# A nanobody against a Streptomyces DUF5655 protein

The starting nanobody meets its target, a DUF5655 domain-containing protein from Streptomyces, with all three binding loops (CDRs). Structures and outcomes here are all computed, with each mutation's effect deduced from a model rather than measured.

Target sequence: MAELAAAVDETLLGLGQDITTTENRLYRTYRRLRNFACVCPPQKSKLLVYLKADPKEAGLVSGFSRDGTGPDHHGTGDLEVRLRPERDLERAQDQGLFRLGYAAA

Starting nanobody: QVQLQESGGGLVQAGGSLRLSCAASGSAGIPLAMGWYRQAPGKQRELVAAIVINGYLEYANSVKGRFTISRDNAANTVYLQMNSLKPEDTAVYYCNVIYLTSGMDPVDYWGQGTQVTVSS

The predicted pose of the binder on its target:
């Protein structure tokens, strides 16, 4: 799981030169003018990533991505992406999910 | 607006038990973590226990095996069961929730605190 988290970090930082990060034991955020990604602490078999991307625009895939909007959100909402080691990072990259979040910031 | 209401504190003899509750009214987004901090006179506020969104439970070393954190998602409430209490557990206990708001901004919310006093 540490290798997956490092690969996600590289992918997010590679989106542009204008990204700053904040990290503590509970999360790592990625910011341009505003935050566009939040990476949660790794579980045994998966990594949760929240992106500032409209779930309707991103094309939800059961078991991989879902509407991450909380019960009290009224805006466009946030995208929750669940990454398992080998294939899900490549899938998220192929679907342009990280770029969608970056572009919204 | 989010309001956190702690209850269950009080005076107890060493070796006793207390159960703290923290009810949250409202919400500001996705709860990244919920938990308890404490502050004794003349000391810094310290983490006691937390439930992280990934399901991971965190405990300070000084309370492991004696304290148990749990959550009732339907009631939007987090609990701290404190067993085998010691005088050194005497402190004000604060509930904390961290929400990931719609702007991808983690924001801390704090209760006003509840006093726990353990007599020898």

Numbering runs sequentially along each chain, without an antibody scheme. In CDR1, Ile30, Leu32 and Ala33 rest on target Tyr50, Tyr27 and Leu26, respectively. CDR2 lies along target Cys40 to Gln43, and its Glu58 forms a salt bridge with target Arg25. In CDR3, Leu100 and Met104 both meet target Tyr50.

Each trial mutates the current lead, initially this design, and is compared with it. Residues belong to the nanobody unless marked as the target's.

## CDR1 and CDR3

Is binding tighter or looser after p.Ala28Pro?

Prediction: Neither, really. Alanine and proline both only graze target Asp72, so this CDR1 position probably contributes little. The starting design remains the lead.

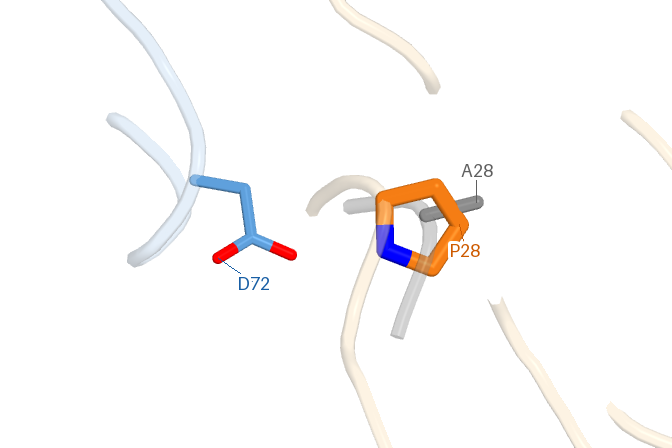
The p.Ala28Pro mutation beside target Asp72, with the old side chain gray, the new one orange and target residues blue. Throughout, dashed lines are the polar contacts of just the one model drawn; some don't hold up in repeat predictions, and the text doesn't count them.

Is the p.Leu100Pro variant a poorer binder than the current lead?

Prediction: Yes, far poorer. Leu100 in CDR3 sits against target Cys38 and Tyr50, and with proline the model finds no reliable pose. Proline may both remove hydrophobic contact and distort the loop.

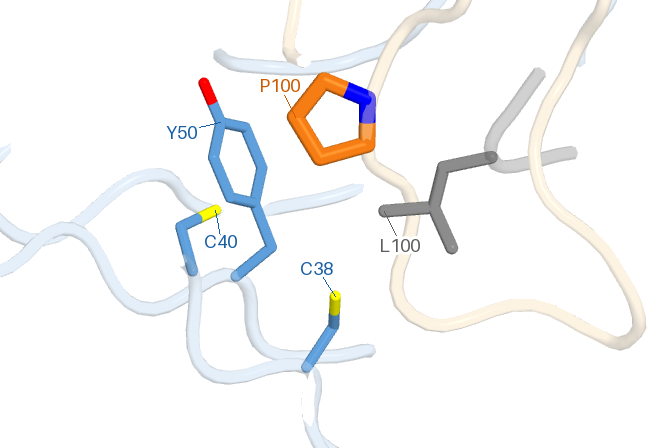
The p.Leu100Pro mutation with target Cys38, Cys40 and Tyr50.

Is binding impaired by p.Leu32Thr?

Prediction: Yes, severely. Leu32 leans on the ring of target Tyr27, whereas the variant cannot be placed with confidence. Shorter, more polar threonine likely covers that ring poorly.

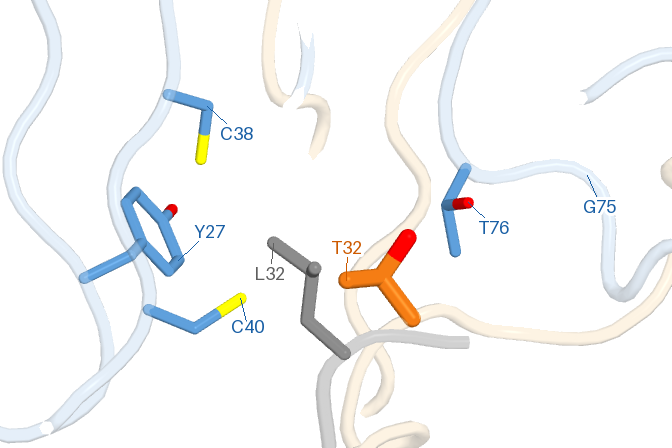
The p.Leu32Thr mutation with target Tyr27, Cys38 and Cys40.

Does p.Pro106Gln tighten or loosen binding?

Prediction: It loosens it. Pro106 in CDR3 touches target Tyr27 and Thr29. Glutamine keeps Tyr27 and hydrogen-bonds to it and target Asn24, but leaves Thr29, while framework Tyr37 loses its bond to target Arg25. The new bonds may not repay the cost of burying a polar group.

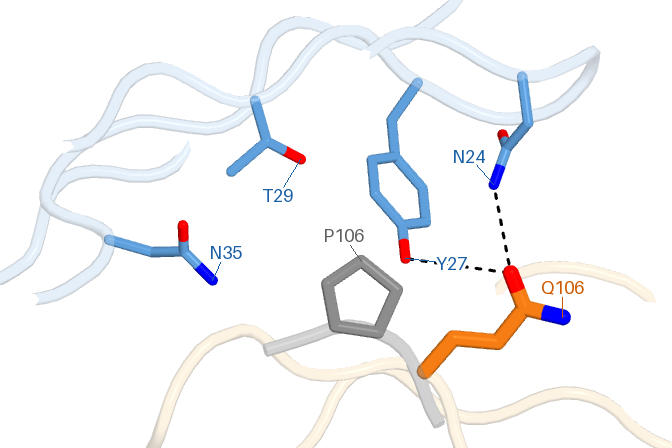
The p.Pro106Gln mutation with target Asn24, Tyr27 and Thr29.

## The target's Leu26 loop and the wider interface

Does p.Val52Trp make a poorer binder?

Prediction: Yes, much poorer. Val52 in CDR2 nestles against target Leu26 and Pro41. Tryptophan yields no dependable pose, suggesting too little room for its double ring.

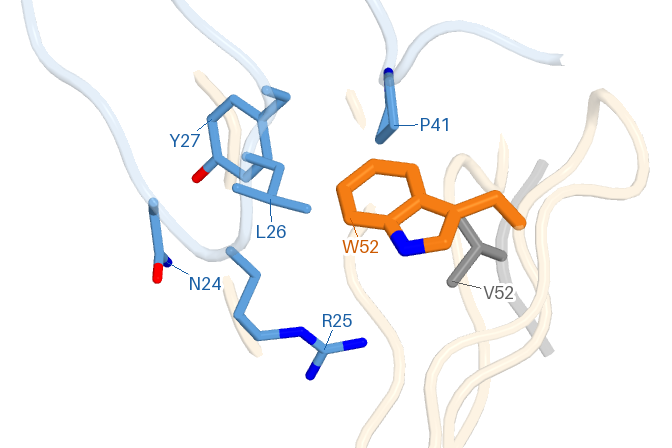
The p.Val52Trp mutation with target Leu26, Tyr27 and Pro41.

Does binding suffer with p.Pro106Trp?

Prediction: Yes, greatly. Proline's compact contact with target Tyr27 and Thr29 gives way to an uncertain pose. Tryptophan may simply be too bulky here.

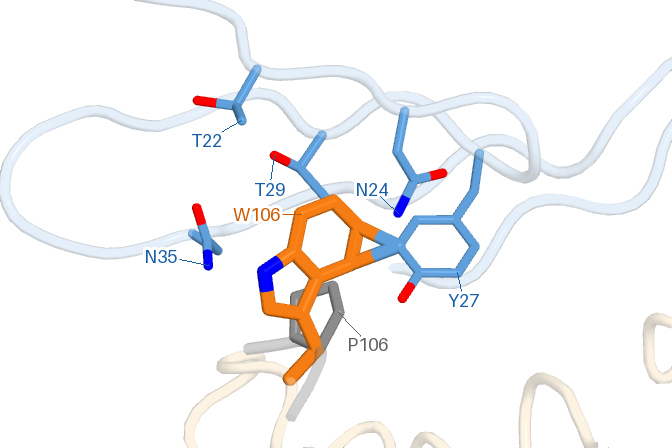
The p.Pro106Trp mutation with target Tyr27, Thr29 and Asn35.

Tighter or looser binding after p.Gly29Phe/p.Ile53Phe?

Prediction: Looser. In CDR1, Phe29 reaches target His74 and Gly75, where glycine only skimmed the loop. In CDR2, position 53 trades target Cys40 and Tyr50 for His74. The nanobody shifts and Ile30 also leaves target Tyr50. Uncovering that ring may be the cost, but neither mutation can be blamed alone.

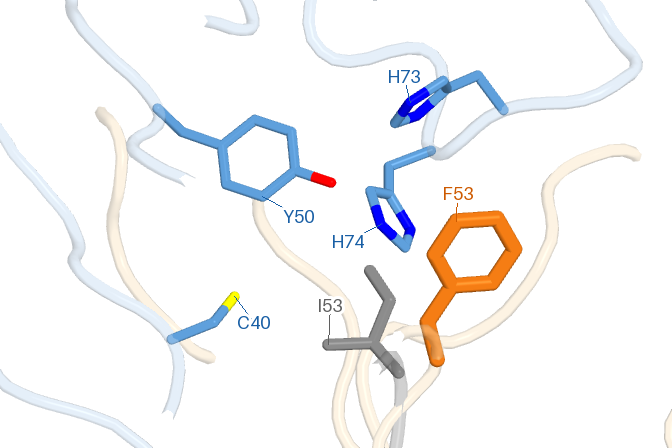
The p.Ile53Phe mutation with target Cys40, Tyr50 and His74.

Is the p.Ile98Val variant a poorer binder than the current lead?

Prediction: No, it is a better one, and it becomes the lead. Both side chains at this CDR3 position touch target Leu26, so the contacts do not explain the gain. Valine, one carbon smaller, may fit more comfortably.

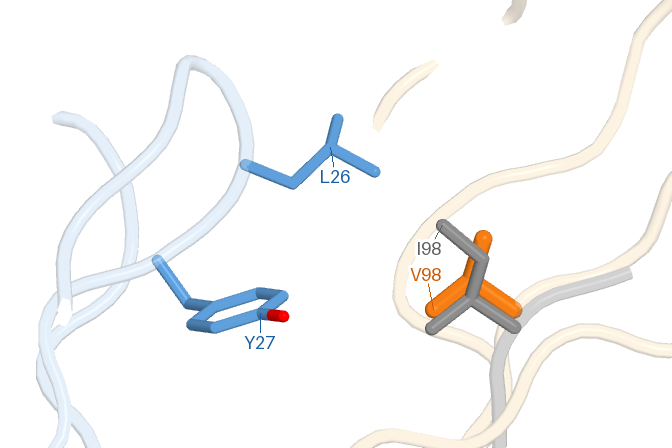
The p.Ile98Val mutation with target Leu26 and Tyr27.

Is binding impaired by p.Gly29Arg?

Prediction: Yes, it is impaired. Glycine brushes target Pro71, while arginine forms a salt bridge with target Asp78. However, Ile30, Ala33 and Tyr37 lose their contacts with target Tyr50, Leu26 and Arg25, respectively, which may outweigh the new charge pair.

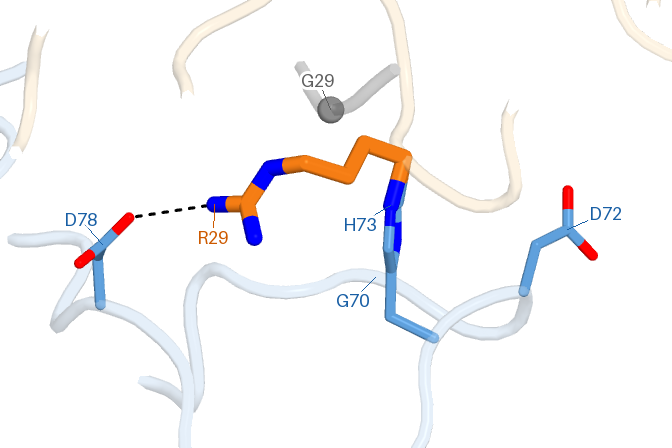
The p.Gly29Arg mutation with target Asp72, His73 and Asp78.

Does p.Ile30Arg/p.Leu100Asp strengthen or weaken binding?

Prediction: It weakens it sharply. Both original residues lie on target Tyr50, and Leu100 also meets target Cys38. The variant has no trustworthy pose. Charges probably suit this nonpolar patch badly, though their separate effects are unknown.

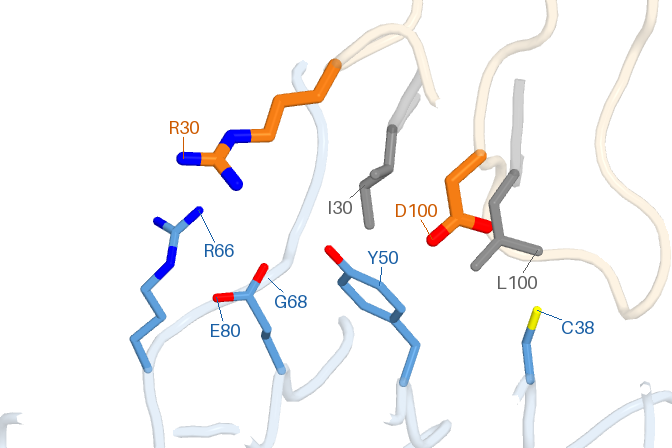
The p.Ile30Arg/p.Leu100Asp variant laid onto the earlier design's pose, with target Cys38, Tyr50 and Arg66.

## CDR2 and its neighbors

Is the p.Asn54Phe variant a poorer binder?

Prediction: Yes, it is poorer. Asn54 in CDR2 hydrogen-bonds with target Pro41, Pro42 and Gln43, the first two through their backbone. Phenylalanine loses those bonds and lies against target Gln43, Lys46, Leu48 and Arg82, largely polar surroundings that may suit a big ring poorly.

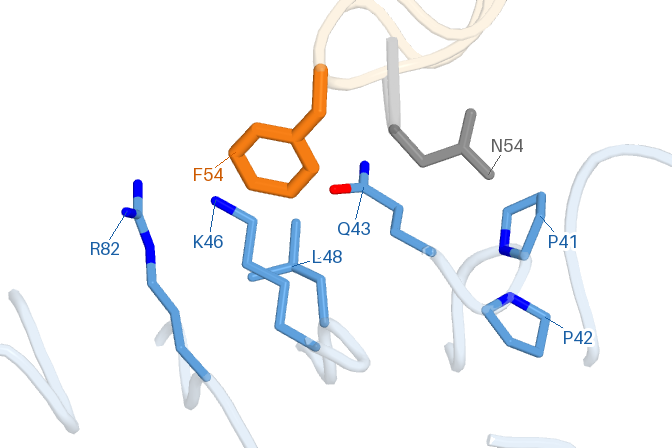
The p.Asn54Phe mutation with target Gln43, Lys46, Leu48 and Arg82.

Is binding impaired by p.Asn54Ala?

Prediction: No, it is preserved, and the lead stays as it is. Alanine also gives up the asparagine's bonds and hardly reaches target Gln43, Lys46 or Leu48, but the Ile53 backbone now bonds to target Gln43. Phenylalanine's penalty therefore likely reflects bulk more than lost bonds.

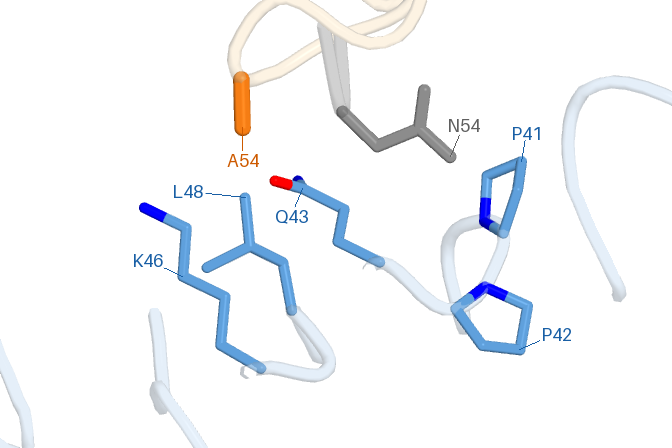
The p.Asn54Ala mutation with target Gln43, Lys46 and Leu48.

Tighter or looser binding after p.Glu58Trp?

Prediction: Tighter, making this the new lead. The salt bridge to target Arg25 is replaced by tryptophan lying against that arginine, plausibly a cation–π interaction. Ala50, Val52 and Asn54 gain contacts with target Leu26, Cys40 and Leu48, respectively, although Tyr37 and Leu47 let go of target Arg25, and Ala33 of target Leu26.

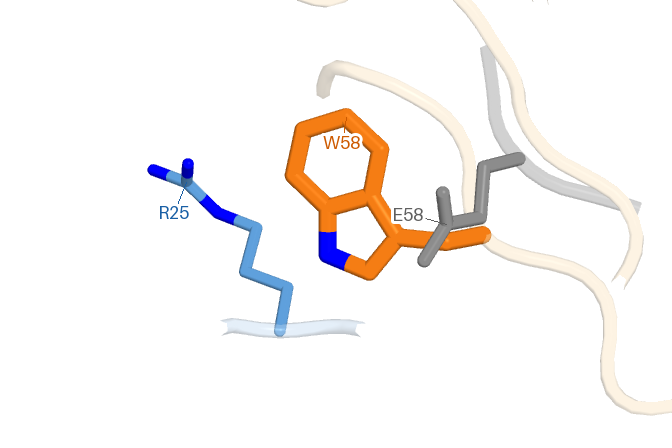
The p.Glu58Trp mutation beside target Arg25.

Does p.Leu32Asn/p.Leu100Ile give a poorer binder than the current lead?

Prediction: Yes, far poorer. Leu32 rests on target Tyr27 and Cys38, which asparagine scarcely touches. Ile100 keeps target Cys38 but trades target Tyr50 for Tyr27, and Ile30 loses target Tyr50 too. Thinner hydrophobic cover is a likely cause, though the mutations' shares cannot be separated.

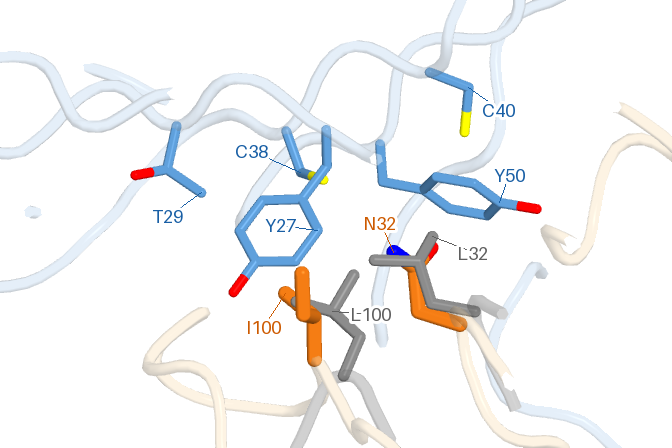
The p.Leu32Asn/p.Leu100Ile mutations with target Tyr27, Cys38 and Tyr50.

Does binding suffer with p.Asn54Lys?

Prediction: Yes, badly. Lysine keeps contact with target Leu48 but drops the hydrogen bonds to target Pro41 and Gln43. It pairs with target Glu80 while approaching the positive charge of target Arg66. Since alanine is tolerated, length and repulsion are the likelier problems.

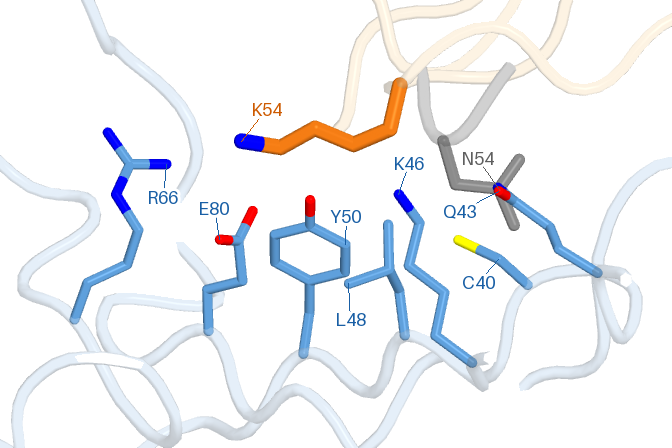
The p.Asn54Lys mutation with target Leu48, Arg66 and Glu80.

Is binding tighter or looser after p.Tyr56Phe?

Prediction: Neither, so the lead keeps tyrosine. Either ring at this CDR2 position rests on target Pro41, suggesting that the hydroxyl adds little.

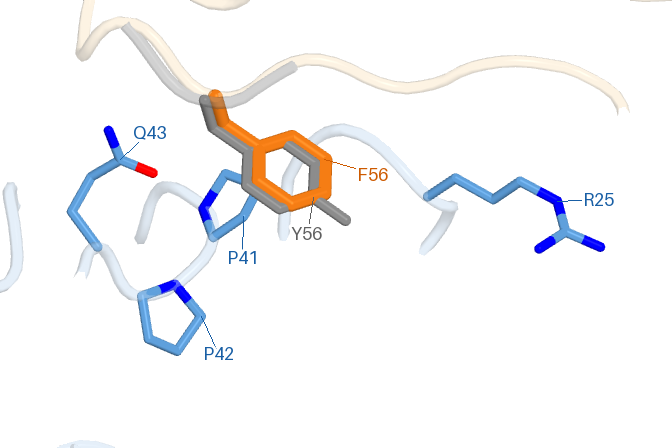
The p.Tyr56Phe mutation with target Pro41, Pro42 and Gln43.

## The three loops

Is the p.Ile30Met/p.Ala50Ile variant a poorer binder?

Prediction: Yes, by a wide margin. Position 30 still touches target Tyr50, and position 50 in CDR2 still touches target Leu26, but Val52 loses target Leu26 and Cys40. The larger Ile50 may crowd it out, although neither mutation is tested alone.

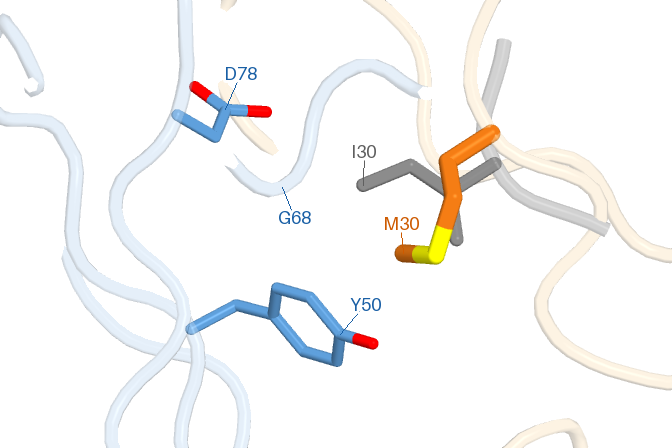
The p.Ile30Met mutation with target Tyr50, Gly68 and Asp78.

Is binding impaired by p.Gly29Tyr/p.Pro106Leu?

Prediction: Not at all; it is enhanced, and both mutations enter the lead. Glycine has no stable contact, and Tyr29 only grazes target Gly75 and Thr76. Leu106 keeps target Tyr27 but not Thr29. Ile30 leaves target Tyr50, its backbone now bonding to target Gly75 and Thr76, while Asp105 loses its bond to target Asn35. The new CDR1 backbone bonds may explain the gain, but neither mutation earns sole credit.

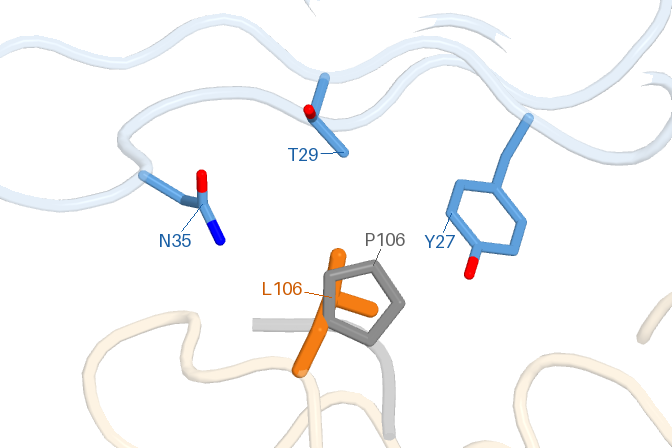
The p.Pro106Leu mutation with target Tyr27, Thr29 and Asn35.

Tighter or looser binding after p.Ser102Asn?

Prediction: About the same, so the lead keeps serine. Ser102 in CDR3 brushes target Asp78, while asparagine touches target Thr69 and bonds to the backbone of target Gly70. Such peripheral contacts may merely replace those with water.

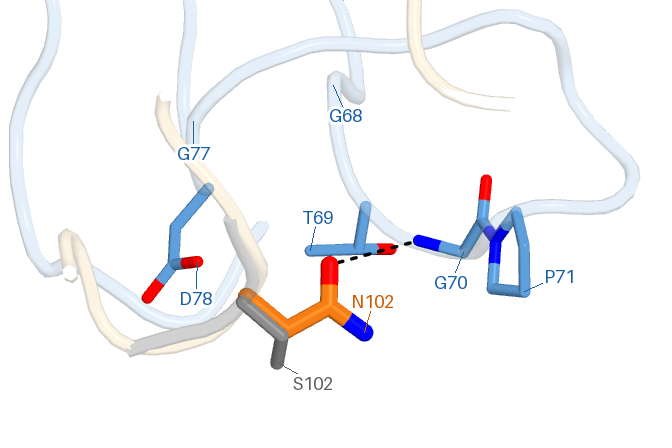
The p.Ser102Asn mutation with target Thr69, Gly70 and Asp78.

## The whole interface

The best design carries p.Gly29Tyr/p.Glu58Trp/p.Ile98Val/p.Pro106Leu. It is predicted to bind far better than the starting nanobody, and its interface is modelled with confidence.

Final nanobody: QVQLQESGGGLVQAGGSLRLSCAASGSAYIPLAMGWYRQAPGKQRELVAAIVINGYLWYANSVKGRFTISRDNAANTVYLQMNSLKPEDTAVYYCNVVYLTSGMDLVDYWGQGTQVTVSS

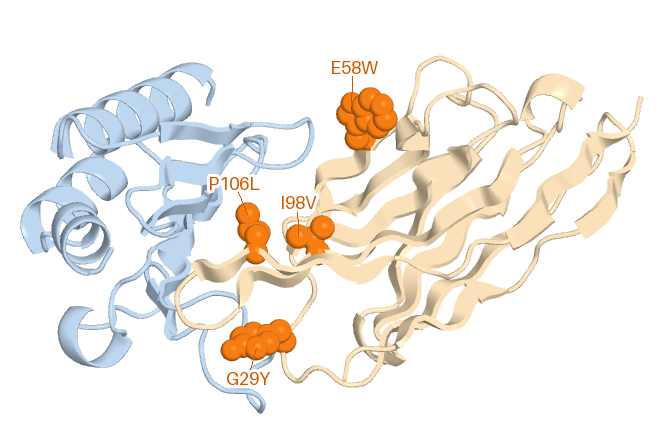
The final complex, with the target pale blue, the nanobody pale orange and side chains that differ from the start as orange spheres.

The predictions favor close-fitting hydrophobic side chains over target Leu26, Tyr27, Cys38 and Tyr50: leucine at 32 and 100, and valine at 52 and 98. Met104 and Ile53, never varied alone, also cover target Tyr50. Aromatic rings suit position 58, against target Arg25, and position 56, against target Pro41. Tyr29 and Leu106 are favored as a pair, accompanied by backbone bonds from Ile30 to the target's Gly75 loop. Position 54 should stay small, as asparagine or alanine, while 28 and 102 tolerate the replacements tried.

The predictions disfavor tryptophan at 52 or 106, proline at 100, phenylalanine or lysine at 54, and polar or charged replacements on the hydrophobic patch. A new salt bridge or hydrogen bond is not enough by itself, especially when existing contacts are lost in exchange.